# A nanobody against an Acaryochloris pentapeptide repeat protein

The target was a pentapeptide repeat-containing protein from Acaryochloris.

Target sequence: MVRALLRFGSGNFDLLEILRGGPDAWNQWREENPNQEINLSGADLSGANLHSADLHNAKLSSAKLNGADLRSADLSDAKLNDANLTRAKLSSAKLNNANLVGANLFGAHLFNTDFTNVNLRRAELFGAILFEETKIDPKWLPKPHPR

Starting nanobody, numbered sequentially along the chain: QVQLVESGGGLVQAGDSLRLSCAASGRISSFSAMGWFRQALGKEREFVAVIIRIDDSTYYTDSVKGRFTISRDNAKNTVYLQMNSLKPEDTAVYYCARQGYLNFETLFEADGYDYWGQGTQVTVSS

A model of the two together, with the target as the first chain:
């Protein structure tokens, strides 16, 4: 797993190390550091346990989140441009107001997922699994062509 | 417990119309796809038509476009297949099917469907 690069002004935290402590430790750290910018752009978080993680406002552009457990995570207002969310578990996740332009959601589990006011332009939803109470504007749904 | 019950099949002449019905029991998510597959003797089950509950979008296999119309009744949890201008090639057992979860990748594949009716025979003589 490659380490996320910490930006100047972020207080020199190793965000991946904090995340490795699990989502409860991450959430406690977030409560203790409420004004800390969360820059995980390009981070390899594939398969990560992010269950219930507080990732609101996080910068996750081009992050690898394939197969990640994001159930009940708060990704509201997150920047997920071009992120790899293939097969991510997003049940009960909050993605309201997120930027998902170009994100890959192939095979993602979208049960009770909140996509209110998202930008899904060029996002891949073709293989996503949608069910029960997912909040998504139907305009973003794929228009497949049968043979 | 979901059950699907088809009705409306029968023996007709080429050029005739038939209307198939499929009544679904149980709770149906707004992210439900319900549709029709058919199986002719000696052939694999093939996609015919599907309607997606959330936006009433419809899709058809090419061989039935312009002749068959899928629709649903919001009050009765029932999906219909209106089959016009029937041809002998339409002879098959017609199955109602439902995806438990909406998945656009498998929308036109029998393997993508979790619930099936018993089938109703449609026979079109020349």
């Amino acid at each position: 797993m490659v380490r996320a690069l910490l930006r100047f002004g972020s207080g020199n935290f190793d965000l991946l190390e904090i995340l490795r402590g699990g989502p409860d430790a991450w959430n406690q750290w977030r409560e203790e550091n409420p004004n800390q910018e969360i820059n995980l752009s390009g981070a390899d978080l594939s398969g990560a346990n992010l269950h219930s993680a507080d990732l609101h406002n996080a910068k996750l552009s081009s992050a690898k989140l394939n197969g990640a457990d994001l159930r009940s995570a708060d990704l509201s207002d997150a920047k997920l441009n071009d992120a790899n969310l293939t097969r991510a578990k997003l049940s009960s996740a909050k993605l309201n107001n997120a930027n998902l332009v170009g994100a890959n959601l192939f095979g993602a589990h979208l049960f009770n997922t909140d996509f209110t006011n998202v930008n899904l332009r060029r996002a891949e939803l073709f293989g996503a699994i949608l069910f029960e109470e997912t909040k998504i504007d139907p305009k973003w749904l794929p228009k497949p062509h049968p043979r | 417990q979901v059950q699907l019950v088809e009705s409306g099949g029968g023996l007709v002449q080429a050029g005739d119309s038939l209307r198939l019905s499929c009544a679904a029991s149980g709770r149906i998510s707004s992210f439900s796809a319900m549709g029709w597959f058919r199986q002719a003797l000696g052939k694999e089950r093939e996609f015919v038509a599907v309607i997606i509950r959330i936006d009433d979008s419809t899709y058809y296999t090419d061989s039935v476009k312009g002749r068959f119309t899928i629709s649903r009744d919001n009050a009765k949890n029932t999906v219909y297949l209106q089959m016009n201008s029937l041809k002998p090639e339409d002879t098959a057992v017609y199955y109602c099917a439902r995806q438990g979860y909406l998945n656009f990748e498998t929308l036109f594949e029998a393997d993508g469907y979790d619930y099936w009716g018993q089938g109703t025979q449609v026979t079109v003589s020349s």

Every structure here, and every gain, loss or lack of change, was computed rather than measured.

## CDR3 and the target's loops

The first mutant was R27Y+F104L+F108I. In CDR1, R27 formed a salt bridge with target E132. In CDR3, F104 lay against target F126, L141, P142 and P144, and F108 against target P144, H145 and P146. Predicted affinity fell sharply from the starting baseline. No reliable complex emerged, perhaps because aromatic rings cover prolines better than smaller aliphatic groups do, though the lost charge could also have mattered.

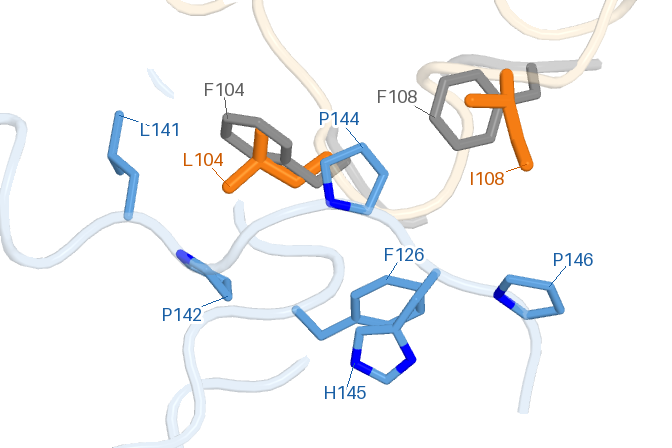
F104L+F108I near target F126, P144 and P146, with old side chains gray, new ones orange and target residues blue. In every panel, a dashed line is a polar contact in that particular model; the discussion ignores those that don't recur across predictions.

R53L+E105I changed a CDR2 arginine with no lasting target contact and a CDR3 glutamate that touched target F106 and F126, with a backbone hydrogen bond to the latter. It ranked far below the baseline. Its placement on the target was uncertain, and the old contacts offered no clear explanation.

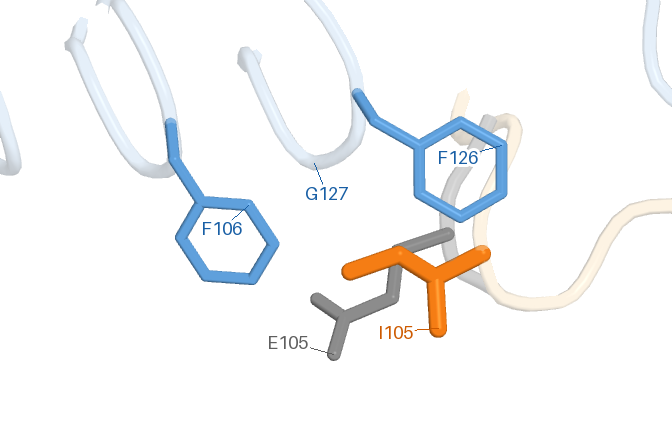
E105I beside target F106, F126 and G127.

Q99R+E105I paired the same glutamate swap with one at CDR3's Q99, which had no regular target partner. This mutant ranked higher and became the baseline. I105 touched target F106, F126 and G127, while R99 made no stable contact. Nanobody R53 took over the salt bridge to target E132 from R27. Isoleucine plausibly suited the aromatic patch better than a charge did, but its earlier showing suggested that the accompanying swap mattered.

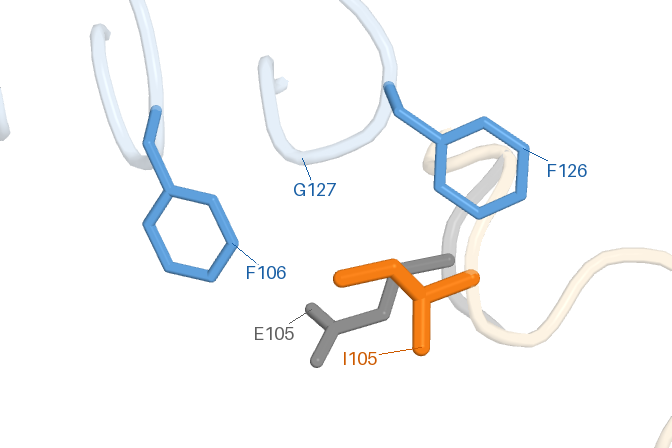
E105I among target F106, F126 and G127.

## CDR2 and neighbouring contacts

I54R+I105V altered CDR2's I54, which rested on target L130 and F131, and shortened I105 at the aromatic patch. Predicted affinity dropped steeply. R54 hydrogen-bonded to the backbone of target F131, E132 and T134, V105 no longer reached target G127, and the R53 salt bridge disappeared. The new polar bonds apparently did not repay the lost hydrophobic contact.

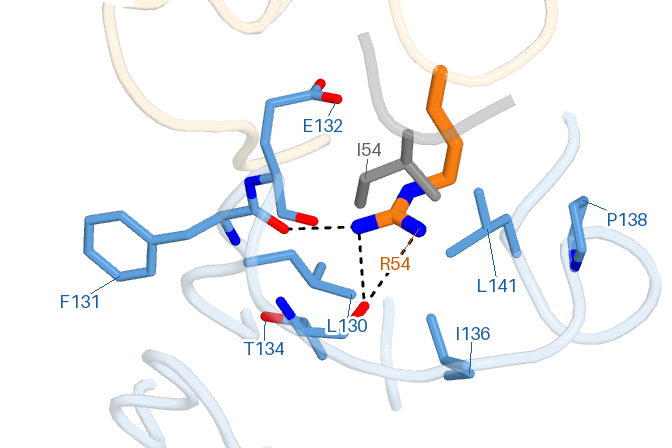
I54R near target L130, F131, E132 and T134.

In D55K+Y59V, both swaps lay in CDR2, where D55 touched target P138 and Y59 touched target P144. The mutant ranked lower. K55 still met target P138, but V59 shifted to target P146, and nanobody F104 lost target L130. Removing a ring from the proline surface was one possible cost, and reversing a charge was another.

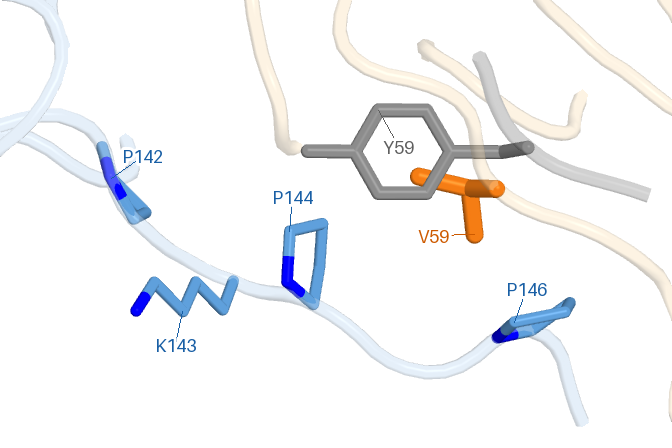
Y59V near target P144 and P146.

S32R+L107Y enlarged two marginal residues: S32 in CDR1 grazed target L130, F131 and E132, and L107 in CDR3 grazed target P144. The result was a much lower rank. The complex could not be modelled with confidence, so crowding by the larger side chains remained a guess.

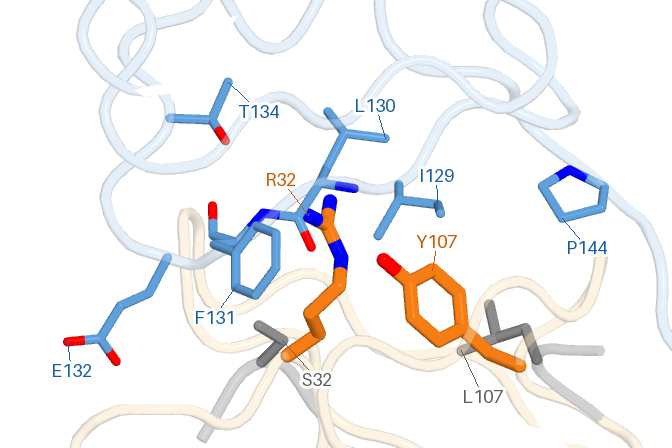
S32R+L107Y overlaid on the baseline pose, near target F131, E132 and P144.

Next, I54V+L102N changed both sides of the contact with target L130. I54 touched it along with target F131, while CDR3's L102 touched it and shared a backbone hydrogen bond with it. Predicted affinity fell a long way, and no dependable binding mode was found. A shorter side chain and a polar one may together have left this leucine poorly covered.

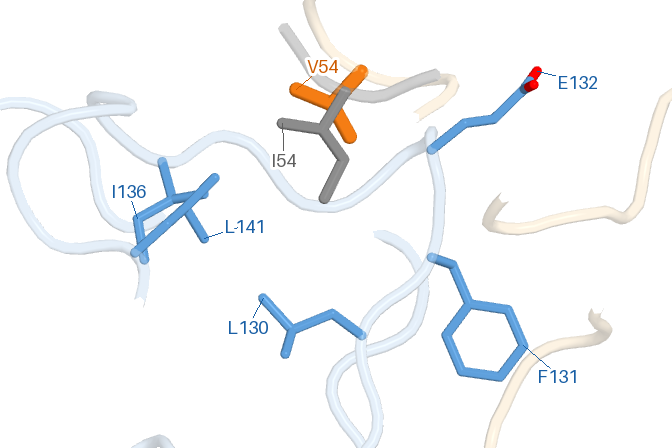
I54V overlaid on the baseline pose, near target L130 and F131.

R53K+I105A+F108V changed the arginine paired with target E132, the isoleucine at the aromatic patch and the ring over target P144 to P146. It ranked below the baseline. K53 preserved the salt bridge, but A105 retained only target F126 and V108 lost regular contact. Framework F47 also let go of target P146. Reduced hydrophobic coverage seemed the likeliest cause.

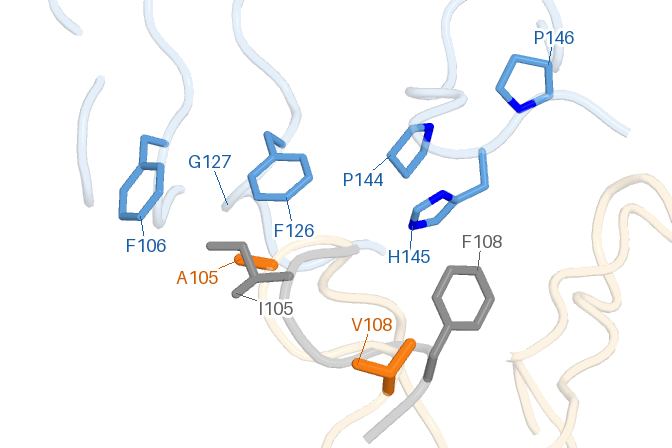
I105A+F108V near target F106, F126, P144 and P146.

R53F+D55L+I105L replaced the residues meeting target E132, P138 and the aromatic patch, respectively. Predicted affinity declined. F53 found no consistent partner, L55 moved to target L141, and L105 kept target F106 and F126 but missed G127. Nanobody R27 regained its salt bridge, yet I54 and L102 both lost side-chain contact with target L130, which may have counted for more.

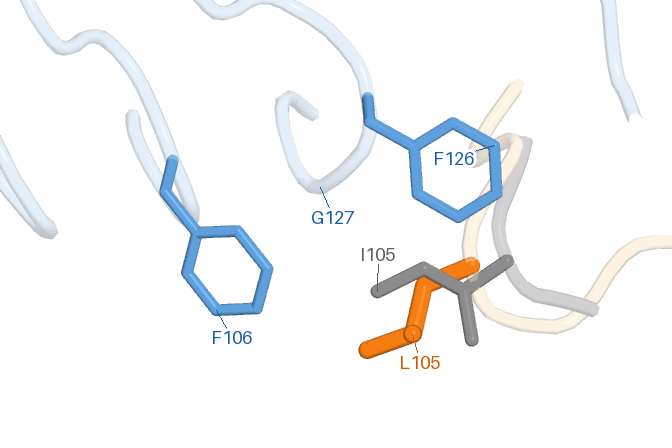
I105L beside target F106, F126 and G127.

I54V+G100R+L107V again trimmed the isoleucine on target L130 and F131, now with swaps at CDR3's G100 and L107, which only brushed target F131 and P144, respectively. This mutant ranked far lower. R100 reached target F131 and V107 stayed marginal, while V54 merely skimmed target P138 and L141. Every mutant replacing I54 had fared badly, suggesting that its shape mattered, although it was never changed alone.

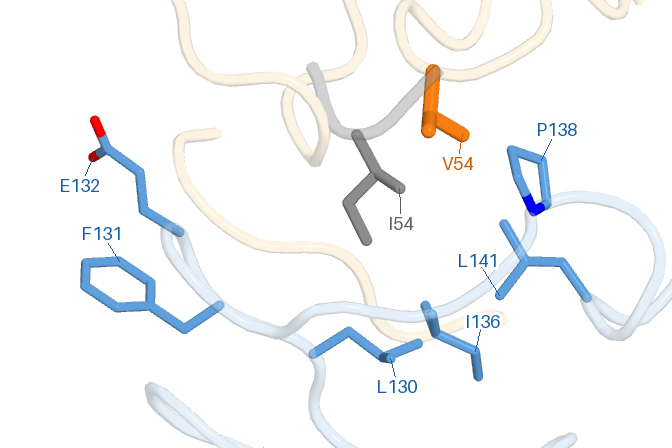
I54V near target L130, F131, P138 and L141.

R53L+D55S removed two CDR2 charges, the arginine bridging to target E132 and the aspartate against target P138. Predicted affinity rose, and both swaps entered the baseline. L53 and S55 kept those neighbours without the salt bridge, and nanobody I54 gained target T134 and I136. Better seating of I54 may have explained the gain. R53L and E105I, so poor together earlier, now coexisted in a background containing R99 and S55.

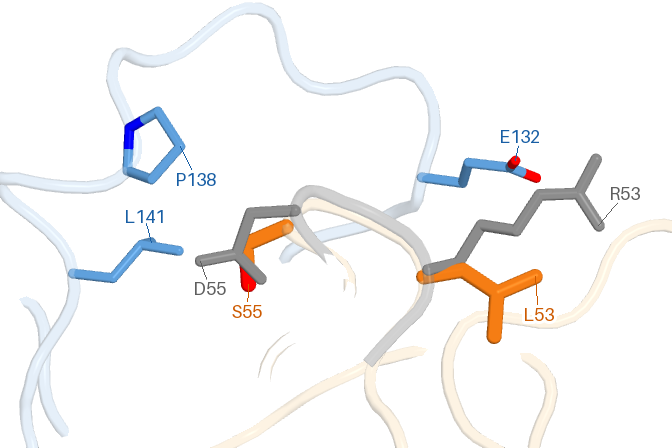
R53L+D55S near target E132, P138 and L141.

## CDR3 along the target backbone

I105E+L107F restored the glutamate where I105 met target F106, F126 and G127, and enlarged L107 at the fringe of target P144. The rank dropped greatly, with no trustworthy complex to inspect. Glutamate had been tolerated in the starting design, so its charge was at most a partial explanation. An aromatic residue at 107 had also featured in an earlier steep fall.

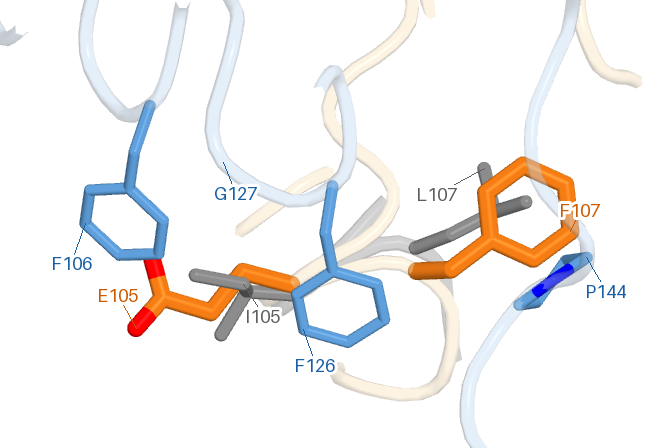
I105E+L107F near target F106, F126 and P144.

L102S+F104Y placed hydroxyl groups on two CDR3 residues. L102 lay against target L130, and F104 sat among target F126, L130, L141, P142 and P144; each also made a backbone hydrogen bond. Predicted affinity was far lower, and the pose was unresolved. Burying a hydroxyl without a partner is costly, which could have applied at either site.

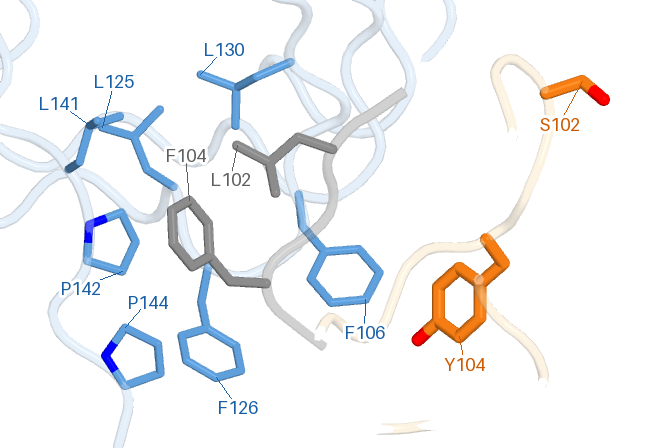
L102S+F104Y overlaid on the baseline pose, near target F126, L130 and P142.

S55D+L102I+A110P returned aspartate to the spot beside target P138, changed the branching of the leucine on target L130, and replaced CDR3's A110, which had no persistent contact. It ranked higher, and all three swaps were carried forward. D55 and I102 preserved their predecessors' contacts, and P110 stayed off the target. Nanobody S32 now touched target F131 and E132 and hydrogen-bonded to the E132 backbone. Proline and beta-branched isoleucine may have stiffened CDR3, but no swap could be credited individually.

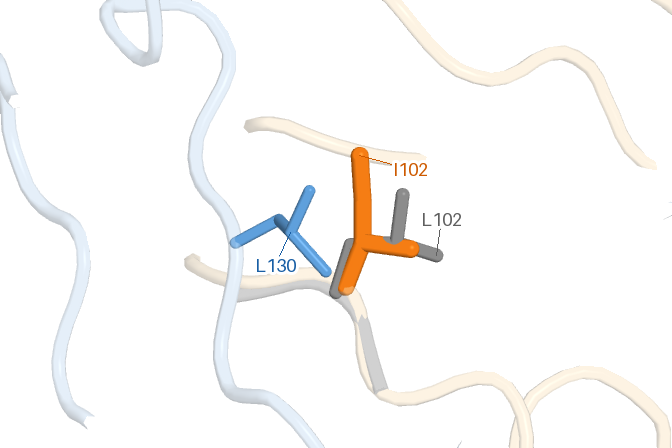
L102I beside target L130.

## The edges of the interface

F31Y+F108Y added hydroxyls to CDR1's F31, by then in only faint contact with target E132, and to F108, over target P144 and P146. Predicted affinity fell heavily. Y31 remained peripheral, while Y108 gained hydrogen bonds with target H145 and R147. However, nanobody S30 lost its hydrogen bond to target E133, and S32 slipped off target F131 and E132. The gains at one edge seemed to come at the other's expense.

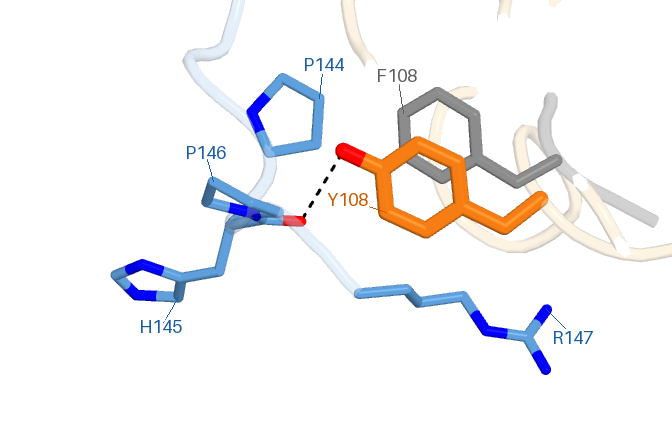
F108Y near target P144, H145, P146 and R147.

Y59W+N103W enlarged the tyrosine on target P144 and the CDR3 asparagine that hydrogen-bonded to the backbone of target G127 and A128. It ranked far beneath the baseline. W59 added target P146 and a bond to the P144 backbone. W103 kept the bond to target G127 and reached I129, but lost A128. Nanobody S30 and S32 both lost their hydrogen bonds, suggesting that the added bulk shifted the fit.

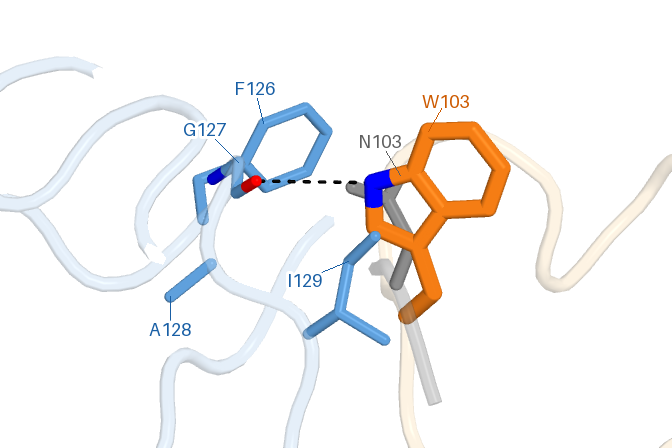
N103W near target G127, A128 and I129.

L53H+N103W replaced that same asparagine along with the leucine against target E132. A large fall in predicted affinity followed, and the model settled on no convincing arrangement. Tryptophan at 103 was common to both of these mutants, hinting that a small polar residue suited the target backbone better.

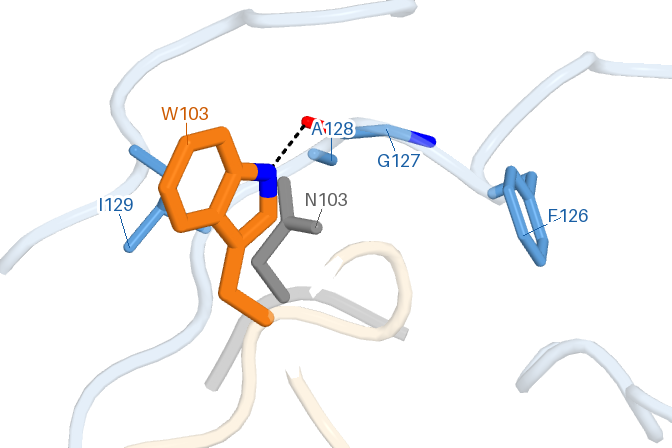
N103W beside target F126, G127, A128 and I129.

## The interface as a whole

The best design carried R53L+Q99R+L102I+E105I+A110P, with D55 back to its original identity. It ranked far above the start, and its interface was predicted with confidence.

Final nanobody: QVQLVESGGGLVQAGDSLRLSCAASGRISSFSAMGWFRQALGKEREFVAVIILIDDSTYYTDSVKGRFTISRDNAKNTVYLQMNSLKPEDTAVYYCARRGYINFITLFEPDGYDYWGQGTQVTVSS

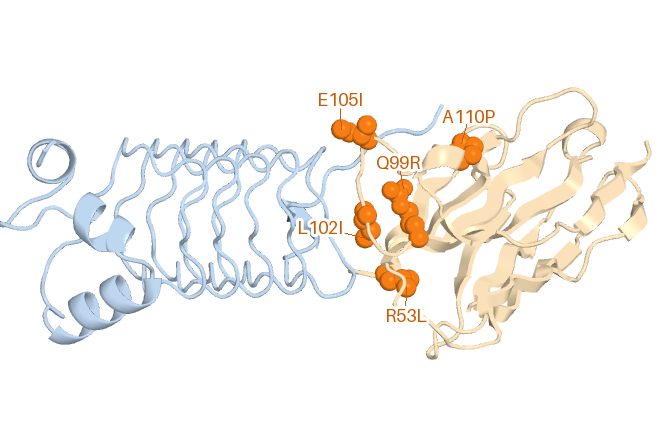
The final complex, with the target pale blue, the nanobody pale orange and side chains differing from the start as orange spheres.

The predictions favored a hydrophobic centre on the nanobody: I54 and I102 against target L130, Y101 against target I129 and F131, and I105 against target F106, F126 and G127. They favored aromatic rings on the target's prolines, with F104 over P142 and P144, and F47, Y59 and F108 along P144 and P146. Backbone hydrogen bonds from nanobody positions 102 and 104, and a small polar N103, held CDR3 alongside the target loop.

At the rim, the preferred design used small serines at 30 and 32 to hydrogen-bond with target E133 and E132. Framework K76 paired with target E132 and D62 with target H145, so position 53 needed no charge. R99 and P110 were retained without direct contacts.

The predictions disfavored mutants that shrank 54, 105 or 108, made 54 or 102 polar, replaced F104, or put bulky residues at 32, 103 or 107. Because swaps always came in groups, these were trends rather than isolated effects, but new contacts at the edges did not help when established ones were lost.